The starting design is a 65-residue helical minibinder for the Cullin N-terminal domain-containing protein of Coptis chinensis. It rests its first two helices against a largely nonpolar, helical surface of the target. All structures and binding outcomes described here come from computation, not from measurement.

Target sequence: MKLEPLKNVGLLCFHDLVYEKVKVSVKDVVICLINREREGELIDRALLKDVSDVFVEMGMGGMYCYENDFEAALLDDTSTYYCIKGNKWIEEDSCELYMLKVEECLRLEKDRVLSYLHSSSEQKVLERVQQQLYVKLQTRQCLENERSQLENEHSRLLFSSLRID

Starting design: MSESDKVDRRREKYKEFFEKFLKKLGENDPDDLLSLLIRAKKAFILADDDDDDDDELFDELLRSI

Modelled complex:
């Protein structure tokens, strides 16, 4: 039986002996560093690019490892992070300032993907940020419309009860 | 040396590296963990090239741990 080239043996050994045993810890550390960068801390982006590439390379031509071992958790964390930020900002800021913060978050998250994540994550990350931040604004608008409708209905009922003649 | 013996010798070297790597992993420094992962990848993958430098790169990594 003919053996595979020695290059493939190293890749398979790294996968089986290292990656499969440390991938959860590595994912947790990377996501922690991303959140520290979101808070303004400087991080080693070149190192994170190399680590992101490990998740891609372990799929050996496919994206399965990147998507299942890293990206799924990244997207969930992104939703959680911006849910918390949006709750705080919607209470503290005017609508105009809130929207400026949303635009800045989208710009920074796009830059992050371009710098050290796989390009397939861009749309997914931006959609999670938008979903979390725009939903807060939409809820605020919906509640104001309902209040206005209730005030109008109250006025109509009052005029109805004041019948003349 | 047979191809089977060559593969077995490589597996023993990788096992030795792995045991040292796990010991280092328990030290809980996040930047060191990621850096060590990347160095391990380079040693495992580049050491599989068909040249004499394979053992030197792997031995250098083992010394650095």
């Amino acid at each position: 039986m003919k053996l595979e080239p020695l290059k493939n043996v190293g890749l398979l050994c790294f996968h089986d002996l290292v990656y499969e045993k440390v991938k959860v810890s590595v994912k947790d550390v990377v996501i922690c560093l991303i959140n520290r960068e979101r808070e303004g801390e400087l991080i080693d982006r070149a190192l994170l690019k190399d680590v992101s590439d490990v998740f891609v390379e372990m799929g050996m031509g496919g994206m399965y490892c990147y998507e299942n071992d890293f990206e799924a958790a990244l997207l969930d964390d992104t939703s959680t992070y911006y849910c918390i930020k949006g709750n705080k900002w919607i209470e503290e800021d005017s609508c105009e300032l809130y929207m400026l913060k949303v635009e800045e978050c989208l710009r920074l998250e796009k830059d992050r993907v371009l710098s050290y994540l796989h390009s397939s994550s861009e749309q997914k990350v931006l959609e999670r940020v938008q979903q979390q931040l725009y939903v807060k604004l939409q809820t605020r608008q919906c509640l104001e419309n309902e209040r206005s409708q209730l005030e109008n209905e109250h006025s109509r009922l009052l005029f109805s009860s004041l019948r003349i003649d | 040396m047979s191809e089977s013996d060559k593969v077995d010798r490589r597996r023993e070297k990788y096992k030795e590296f792995f045991e040292k790597f796990l010991k280092k992993l328990g030290e809980n420094d996040p930047d060191d963990l990621l850096s060590l992962l990347i160095r391990a990848k380079k040693a495992f993958i580049l050491a599989d090239d068909d040249d004499d430098d394979d053992d030197e790169l792997f031995d250098e990594l083992l010394r650095s741990i």

Binder helix 1 lies along the target from Leu3 to Lys21. Helix 2 covers target Leu11, Phe14 and a patch formed by Val26, Val29, Val30, Leu47 and Val51, and its Lys41 makes a salt bridge with target Glu57. Each mutant is compared with the parent, meaning the best design up to that point.

## Mutant 1: F44Y

Phe44, in binder helix 2, packs against target Phe14 and Val18. If it becomes tyrosine, predicted binding goes up. Tyr44 keeps the contact with Phe14, trades Val18 for Gly10 and Leu11, and forms a hydrogen bond with target Glu57. Tyrosine probably suits this spot because its ring can cover nonpolar surface while its hydroxyl reaches a carboxylate. The mutant becomes the parent.

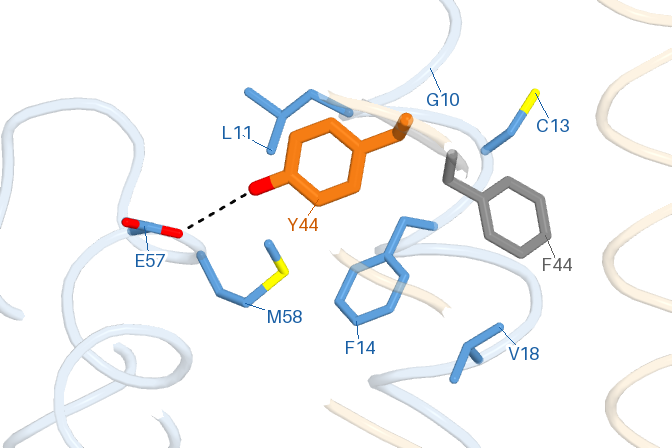
F44Y near target Gly10, Leu11, Phe14 and Glu57, with the old side chain in gray, the new one in orange and target residues in blue. Here and below, any dashes link polar atoms that lie close in one sampled model; a bond that most other predictions lack is treated as absent in the text.

## Mutant 2: A40V/K41L

In helix 2, Ala40 touches target Phe14, while Lys41 touches Phe14 and Val54 and pairs with Glu57. This mutant shows a large drop in predicted affinity, and no reliable bound arrangement emerges. Leucine cannot offer Glu57 a polar partner, and the branched valine may crowd Phe14, but either replacement could be responsible.

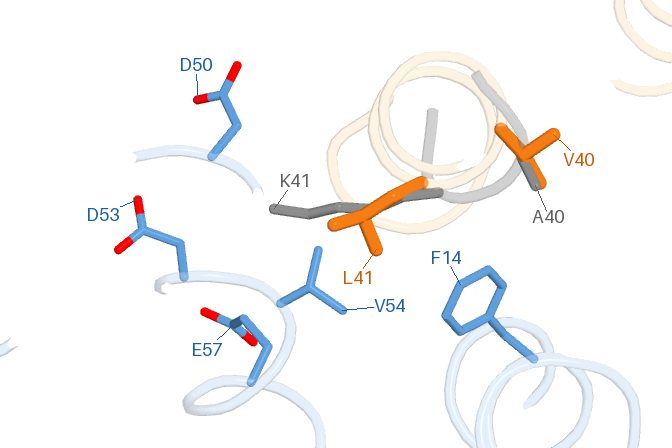
A40V/K41L near target Phe14, Val54 and Glu57.

## Mutant 3: Y14F/K15I

In helix 1, Tyr14 lies on target Val9, Gly10 and Cys13, and Lys15 lies on Leu17. Incorporating Y14F/K15I is predicted to boost affinity. Both new residues keep the same partners. Removing a hydroxyl and a charge plausibly makes this nonpolar contact easier to bury, though the share of each replacement is unknown. Both pass into the new parent.

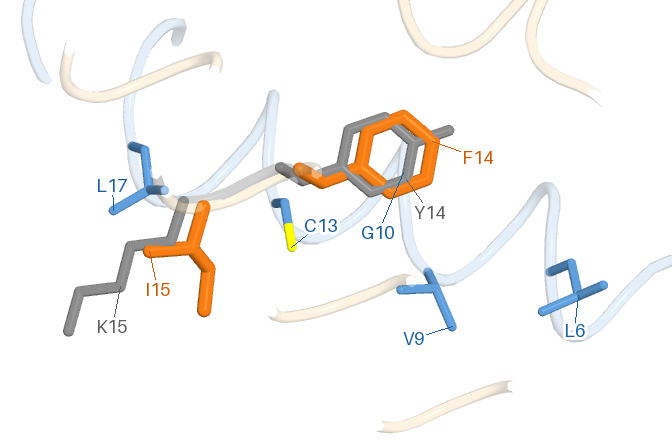
Y14F/K15I near target Val9, Gly10, Cys13 and Leu17.

## Mutant 4: F18M/L34M

Phe18 of helix 1 spans target Cys13, Phe14, Leu17 and Val18. Leu34 of helix 2 sits among target Val26, Val29, Val30, Leu47 and Val51. With both changed to methionine, the modelled complex weakens greatly. The binder shifts, Met18 only grazes Val18, and Met34 gains Leu33 but loses Val26 and Val30. Methionine is nonpolar, yet its slender, flexible chain may fill these sites less well than a ring or a branched side chain.

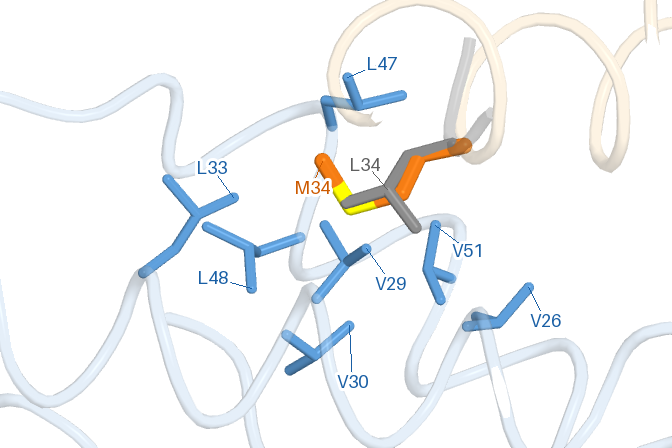
The L34M replacement near target Val26, Val29, Val30, Leu33, Leu47 and Val51.

## Mutant 5: F14L

The binder's Phe14 covers target Val9, Gly10 and Cys13. In predicted binding, the F14L variant is about unchanged. Leucine loses Gly10 but still reaches Val9 and Cys13, which suggests that nonpolar cover matters more here than an aromatic ring. The parent keeps phenylalanine.

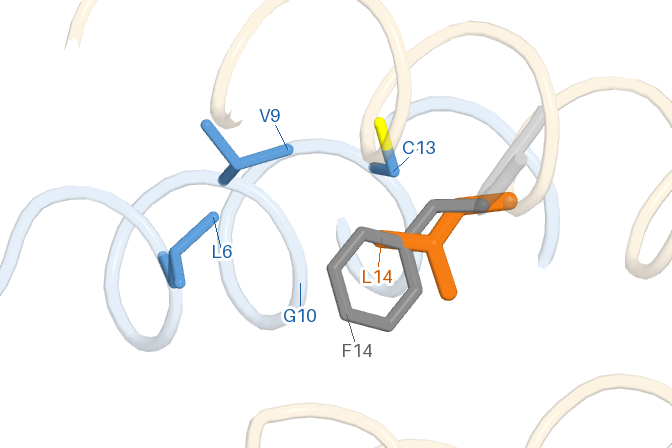
F14L near target Val9, Gly10 and Cys13.

## Mutant 6: R11A/L34V

Arg11 of helix 1 leans on target Val9, and Leu34 occupies the patch around Val26, Val30 and Leu47. If both are shortened, predicted binding falls steeply. Ala11 only brushes Val9 and Cys13. Val34 retains Val29, Leu47 and Val51 but, like methionine, misses Val26 and Val30. That recurring loss suggests that leucine's shape matters, although neither mutant changes position 34 alone.

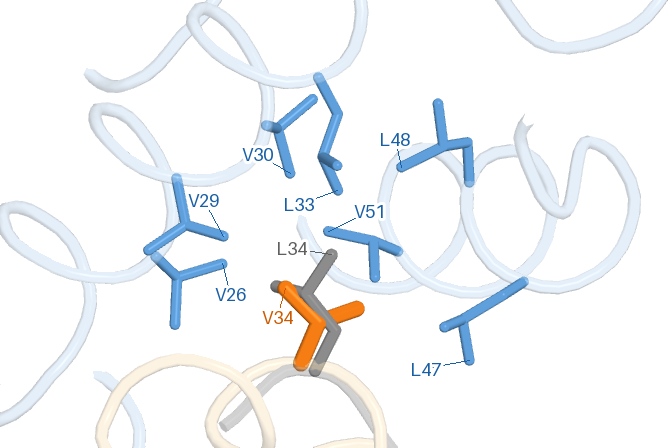
The L34V replacement near target Val26, Val29, Val30, Leu47 and Val51.

## Mutant 7: L22A

Leu22, in helix 1, packs against target Val18 and Lys21. Predicted affinity is far lower for L22A. Alanine makes no lasting contact with the target, and because this is a single replacement, the loss can be assigned to position 22. Leucine probably supplies the reach needed to cover Val18 and the hydrocarbon part of Lys21, and it may also support the binder's own fold.

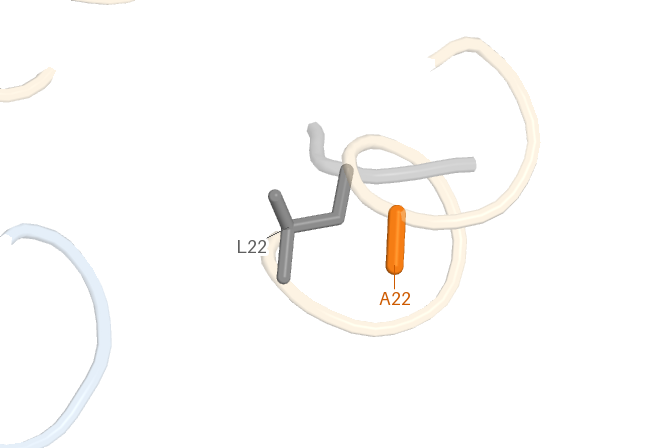
L22A, with the old binder superimposed on the new pose and no target residue near enough to be drawn.

## Mutant 8: I15E/L33F

Ile15 of helix 1 touches target Leu17, and Leu33 of helix 2 touches target Ser25 and Val26. Incorporating I15E/L33F is expected to reduce affinity. Glu15 still meets Leu17, and Phe33 extends to Val29, while binder Ala40 loses target Phe14. A carboxylate may be a poor neighbour for Leu17, or the larger ring may disturb the seating of helix 2. The pair does not distinguish these possibilities.

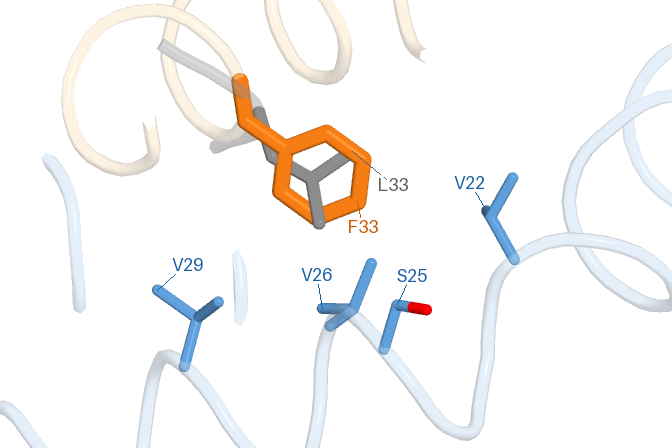
The L33F replacement near target Ser25, Val26 and Val29.

## Mutant 9: L37F

Leu37, in the middle of helix 2, touches target Phe14 and Val26. Owing to L37F, the modelled complex weakens. The ring keeps both partners and adds Val18, Val22, Val51 and Val54, so lost contact is not the explanation. Phenylalanine may be too bulky for a site enclosed by valines. Touching more residues need not mean fitting better.

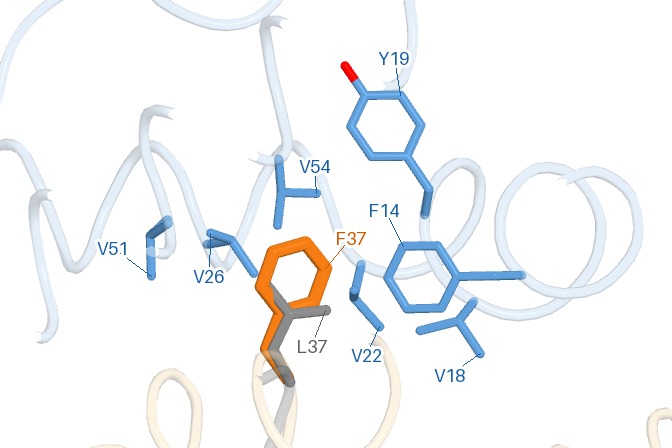
L37F near target Phe14, Val18, Val22, Val26, Val51 and Val54.

## Mutant 10: F14L/I38Y

The binder's Phe14 lies over target Val9, Gly10 and Cys13, and Ile38 of helix 2 rests on Asp50 and Val51. The F14L/I38Y variant is severely impaired in predicted binding and has no dependable placement on the target. Since F14L alone makes little difference, suspicion falls on I38Y. Tyrosine is probably too large for the space against Asp50 and Val51.

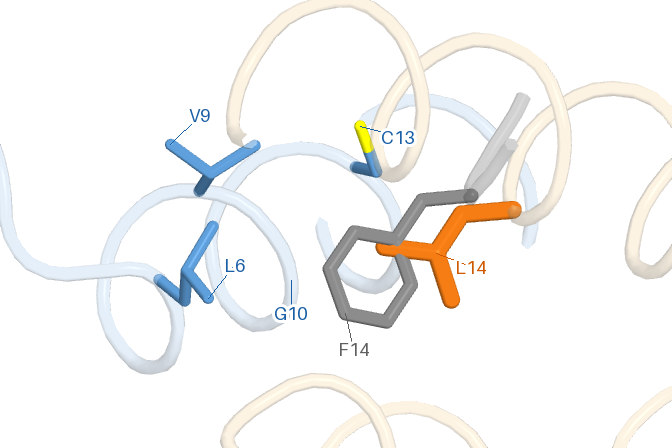
The F14L replacement near target Val9, Gly10 and Cys13.

## Mutant 11: L22K/L33F

Binder Leu22 contacts target Val18 and Lys21, while binder Leu33 contacts Ser25 and Val26. If they become lysine and phenylalanine, predicted binding goes down sharply. Phe33 again reaches Val29, but Lys22 finds no stable partner, and the binder shifts so that helix 1 loses contacts with target Leu6 and Val9. The resemblance to L22A points to the loss of leucine, perhaps compounded by repulsion from Lys21. L33F may also contribute.

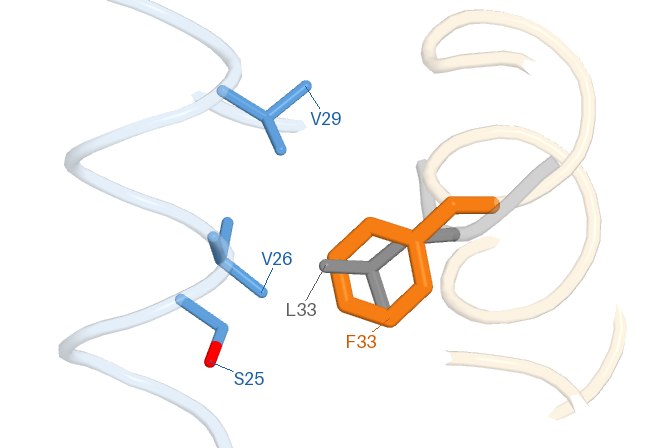
The L33F replacement near target Ser25, Val26 and Val29.

## Mutant 12: I38L/K41Q

Ile38 rests on target Asp50 and Val51, and Lys41 touches Phe14 and Val54 while pairing with Glu57. Predicted affinity rises for this mutant. Leu38 keeps its partners and adds Leu47, perhaps because leucine branches farther from the backbone. Gln41 loses Val54 but stays on Phe14 and hydrogen bonds to Glu57. The salt bridge is therefore dispensable in this combination, although neither replacement can take the credit alone. Both enter the parent.

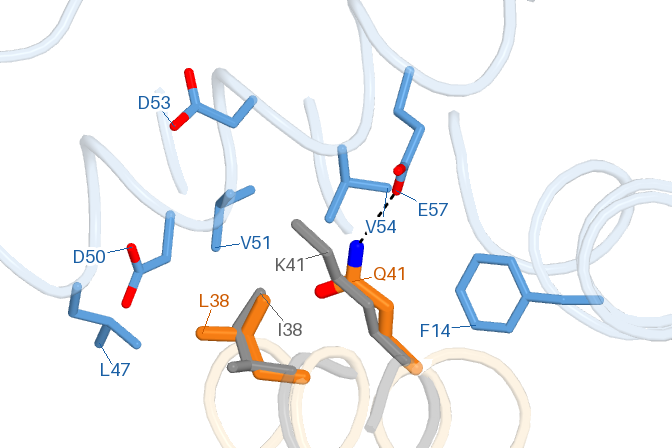
I38L/K41Q near target Phe14, Leu47, Asp50, Val51 and Glu57.

## Mutant 13: F18Y/Q41H

Binder Phe18 covers target Cys13, Phe14, Leu17 and Val18, and Gln41 touches Phe14 and bonds to Glu57. Incorporating F18Y/Q41H is predicted to lower affinity. Tyr18 keeps the same neighbours, and His41 preserves the hydrogen bond and adds packing on Val54 and Glu57, but binder Tyr44 loses target Phe14. The new hydroxyl may be costly to bury among nonpolar residues, or the histidine ring may crowd Tyr44.

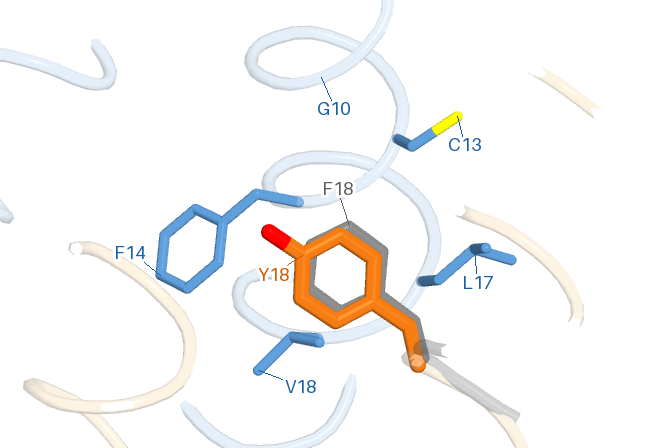
The F18Y replacement near target Cys13, Phe14, Leu17 and Val18.

## Mutant 14: S35T/E60S

Ser35 of helix 2 just grazes target Leu47, and Glu60 of helix 3 has no persistent contact with the target. With S35T/E60S, the computed complex weakens. Thr35 also only grazes Leu47, and Ser60 makes no lasting contact, so the interface offers no clear explanation. Both new residues are less inclined to form helices than leucine or glutamate, which leaves an effect on the binder's fold as one possibility.

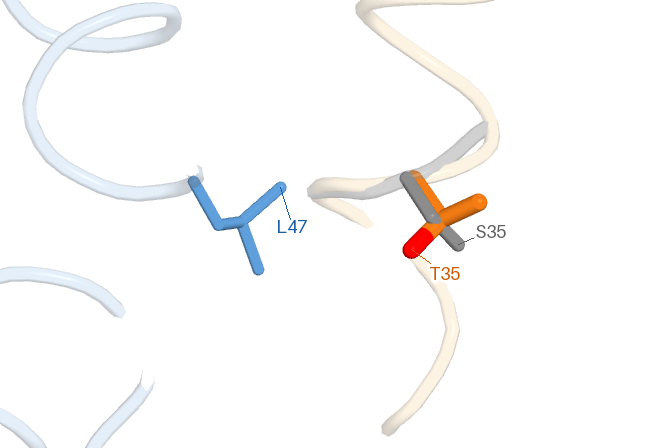
The S35T replacement near target Leu47.

## Mutant 15: D48T/D59S

Asp48 lies in the loop after helix 2, and Asp59 lies in helix 3. Neither touches the target consistently in the parent. In predicted binding, the D48T/D59S variant is impaired. Thr48 packs on target Lys7, Ser59 remains without a partner, and helix 1 gains contacts with target Pro5, Leu6 and Val9. These added contacts do not account for the decline.

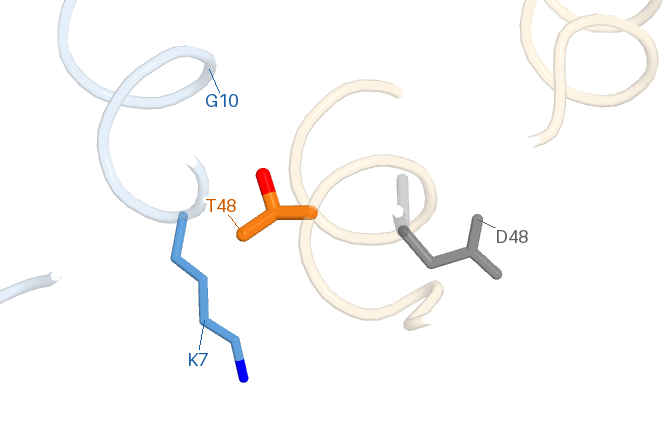
The D48T replacement near target Lys7 and Gly10, with the old binder superimposed on the new pose.

## Mutant 16: D48T/R63N

The same loop replacement is paired with a change at Arg63 of helix 3, which, like Asp48, has no regular target partner. If both are made, predicted binding goes down. Thr48 again meets Lys7, and Asn63 makes no lasting contact. D48T is the common factor in the two mutants, and it may remove a loose attraction to target Lys7 or alter the loop, but it is never tested alone.

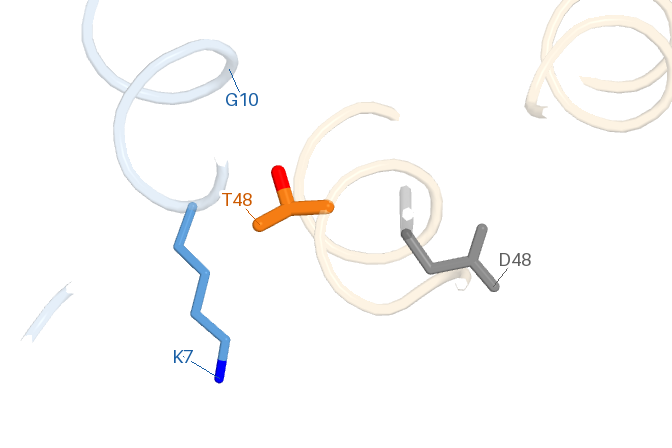
The D48T replacement beside target Lys7 and Gly10, with the old binder overlaid on the new pose.

## What the target asks of a binder

The best design is mutant 12, which carries Y14F/K15I/I38L/K41Q/F44Y. It is predicted to bind far better than the starting design, and its interface is modelled with confidence.

Final design: MSESDKVDRRREKFIEFFEKFLKKLGENDPDDLLSLLLRAQKAYILADDDDDDDDELFDELLRSI

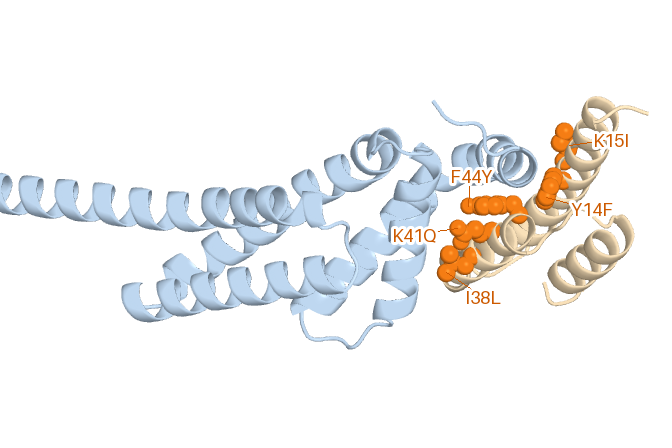
The final complex, with the target in pale blue, the binder in pale orange and the side chains that differ from the start as orange spheres.

Along binder helix 1, the predictions favor nonpolar side chains: phenylalanine or leucine at 14 over target Val9 and Cys13, isoleucine at 15 against Leu17, phenylalanine at 18 over Cys13, Phe14, Leu17 and Val18, and leucine at 22 beside Lys21. Along helix 2, they favor leucines at 33, 34, 37 and 38, fitted to the surface around target Val26, Leu47 and Val51, with alanine retained at 40. Where target Phe14 adjoins Glu57, they favor residues that both pack and donate a hydrogen bond, namely glutamine at 41 and tyrosine at 44.

The predictions argue most directly against shortening Leu22 or enlarging Leu37, and strongly suggest avoiding tyrosine at 38. Paired replacements give less certain warnings against reshaping Leu34, enlarging Leu33, replacing Phe18, putting an acid at 15, removing the polar group at 41 and changing Asp48. Overall, the modelled interface rewards closely fitted nonpolar side chains, with polar groups placed where Glu57 can receive them.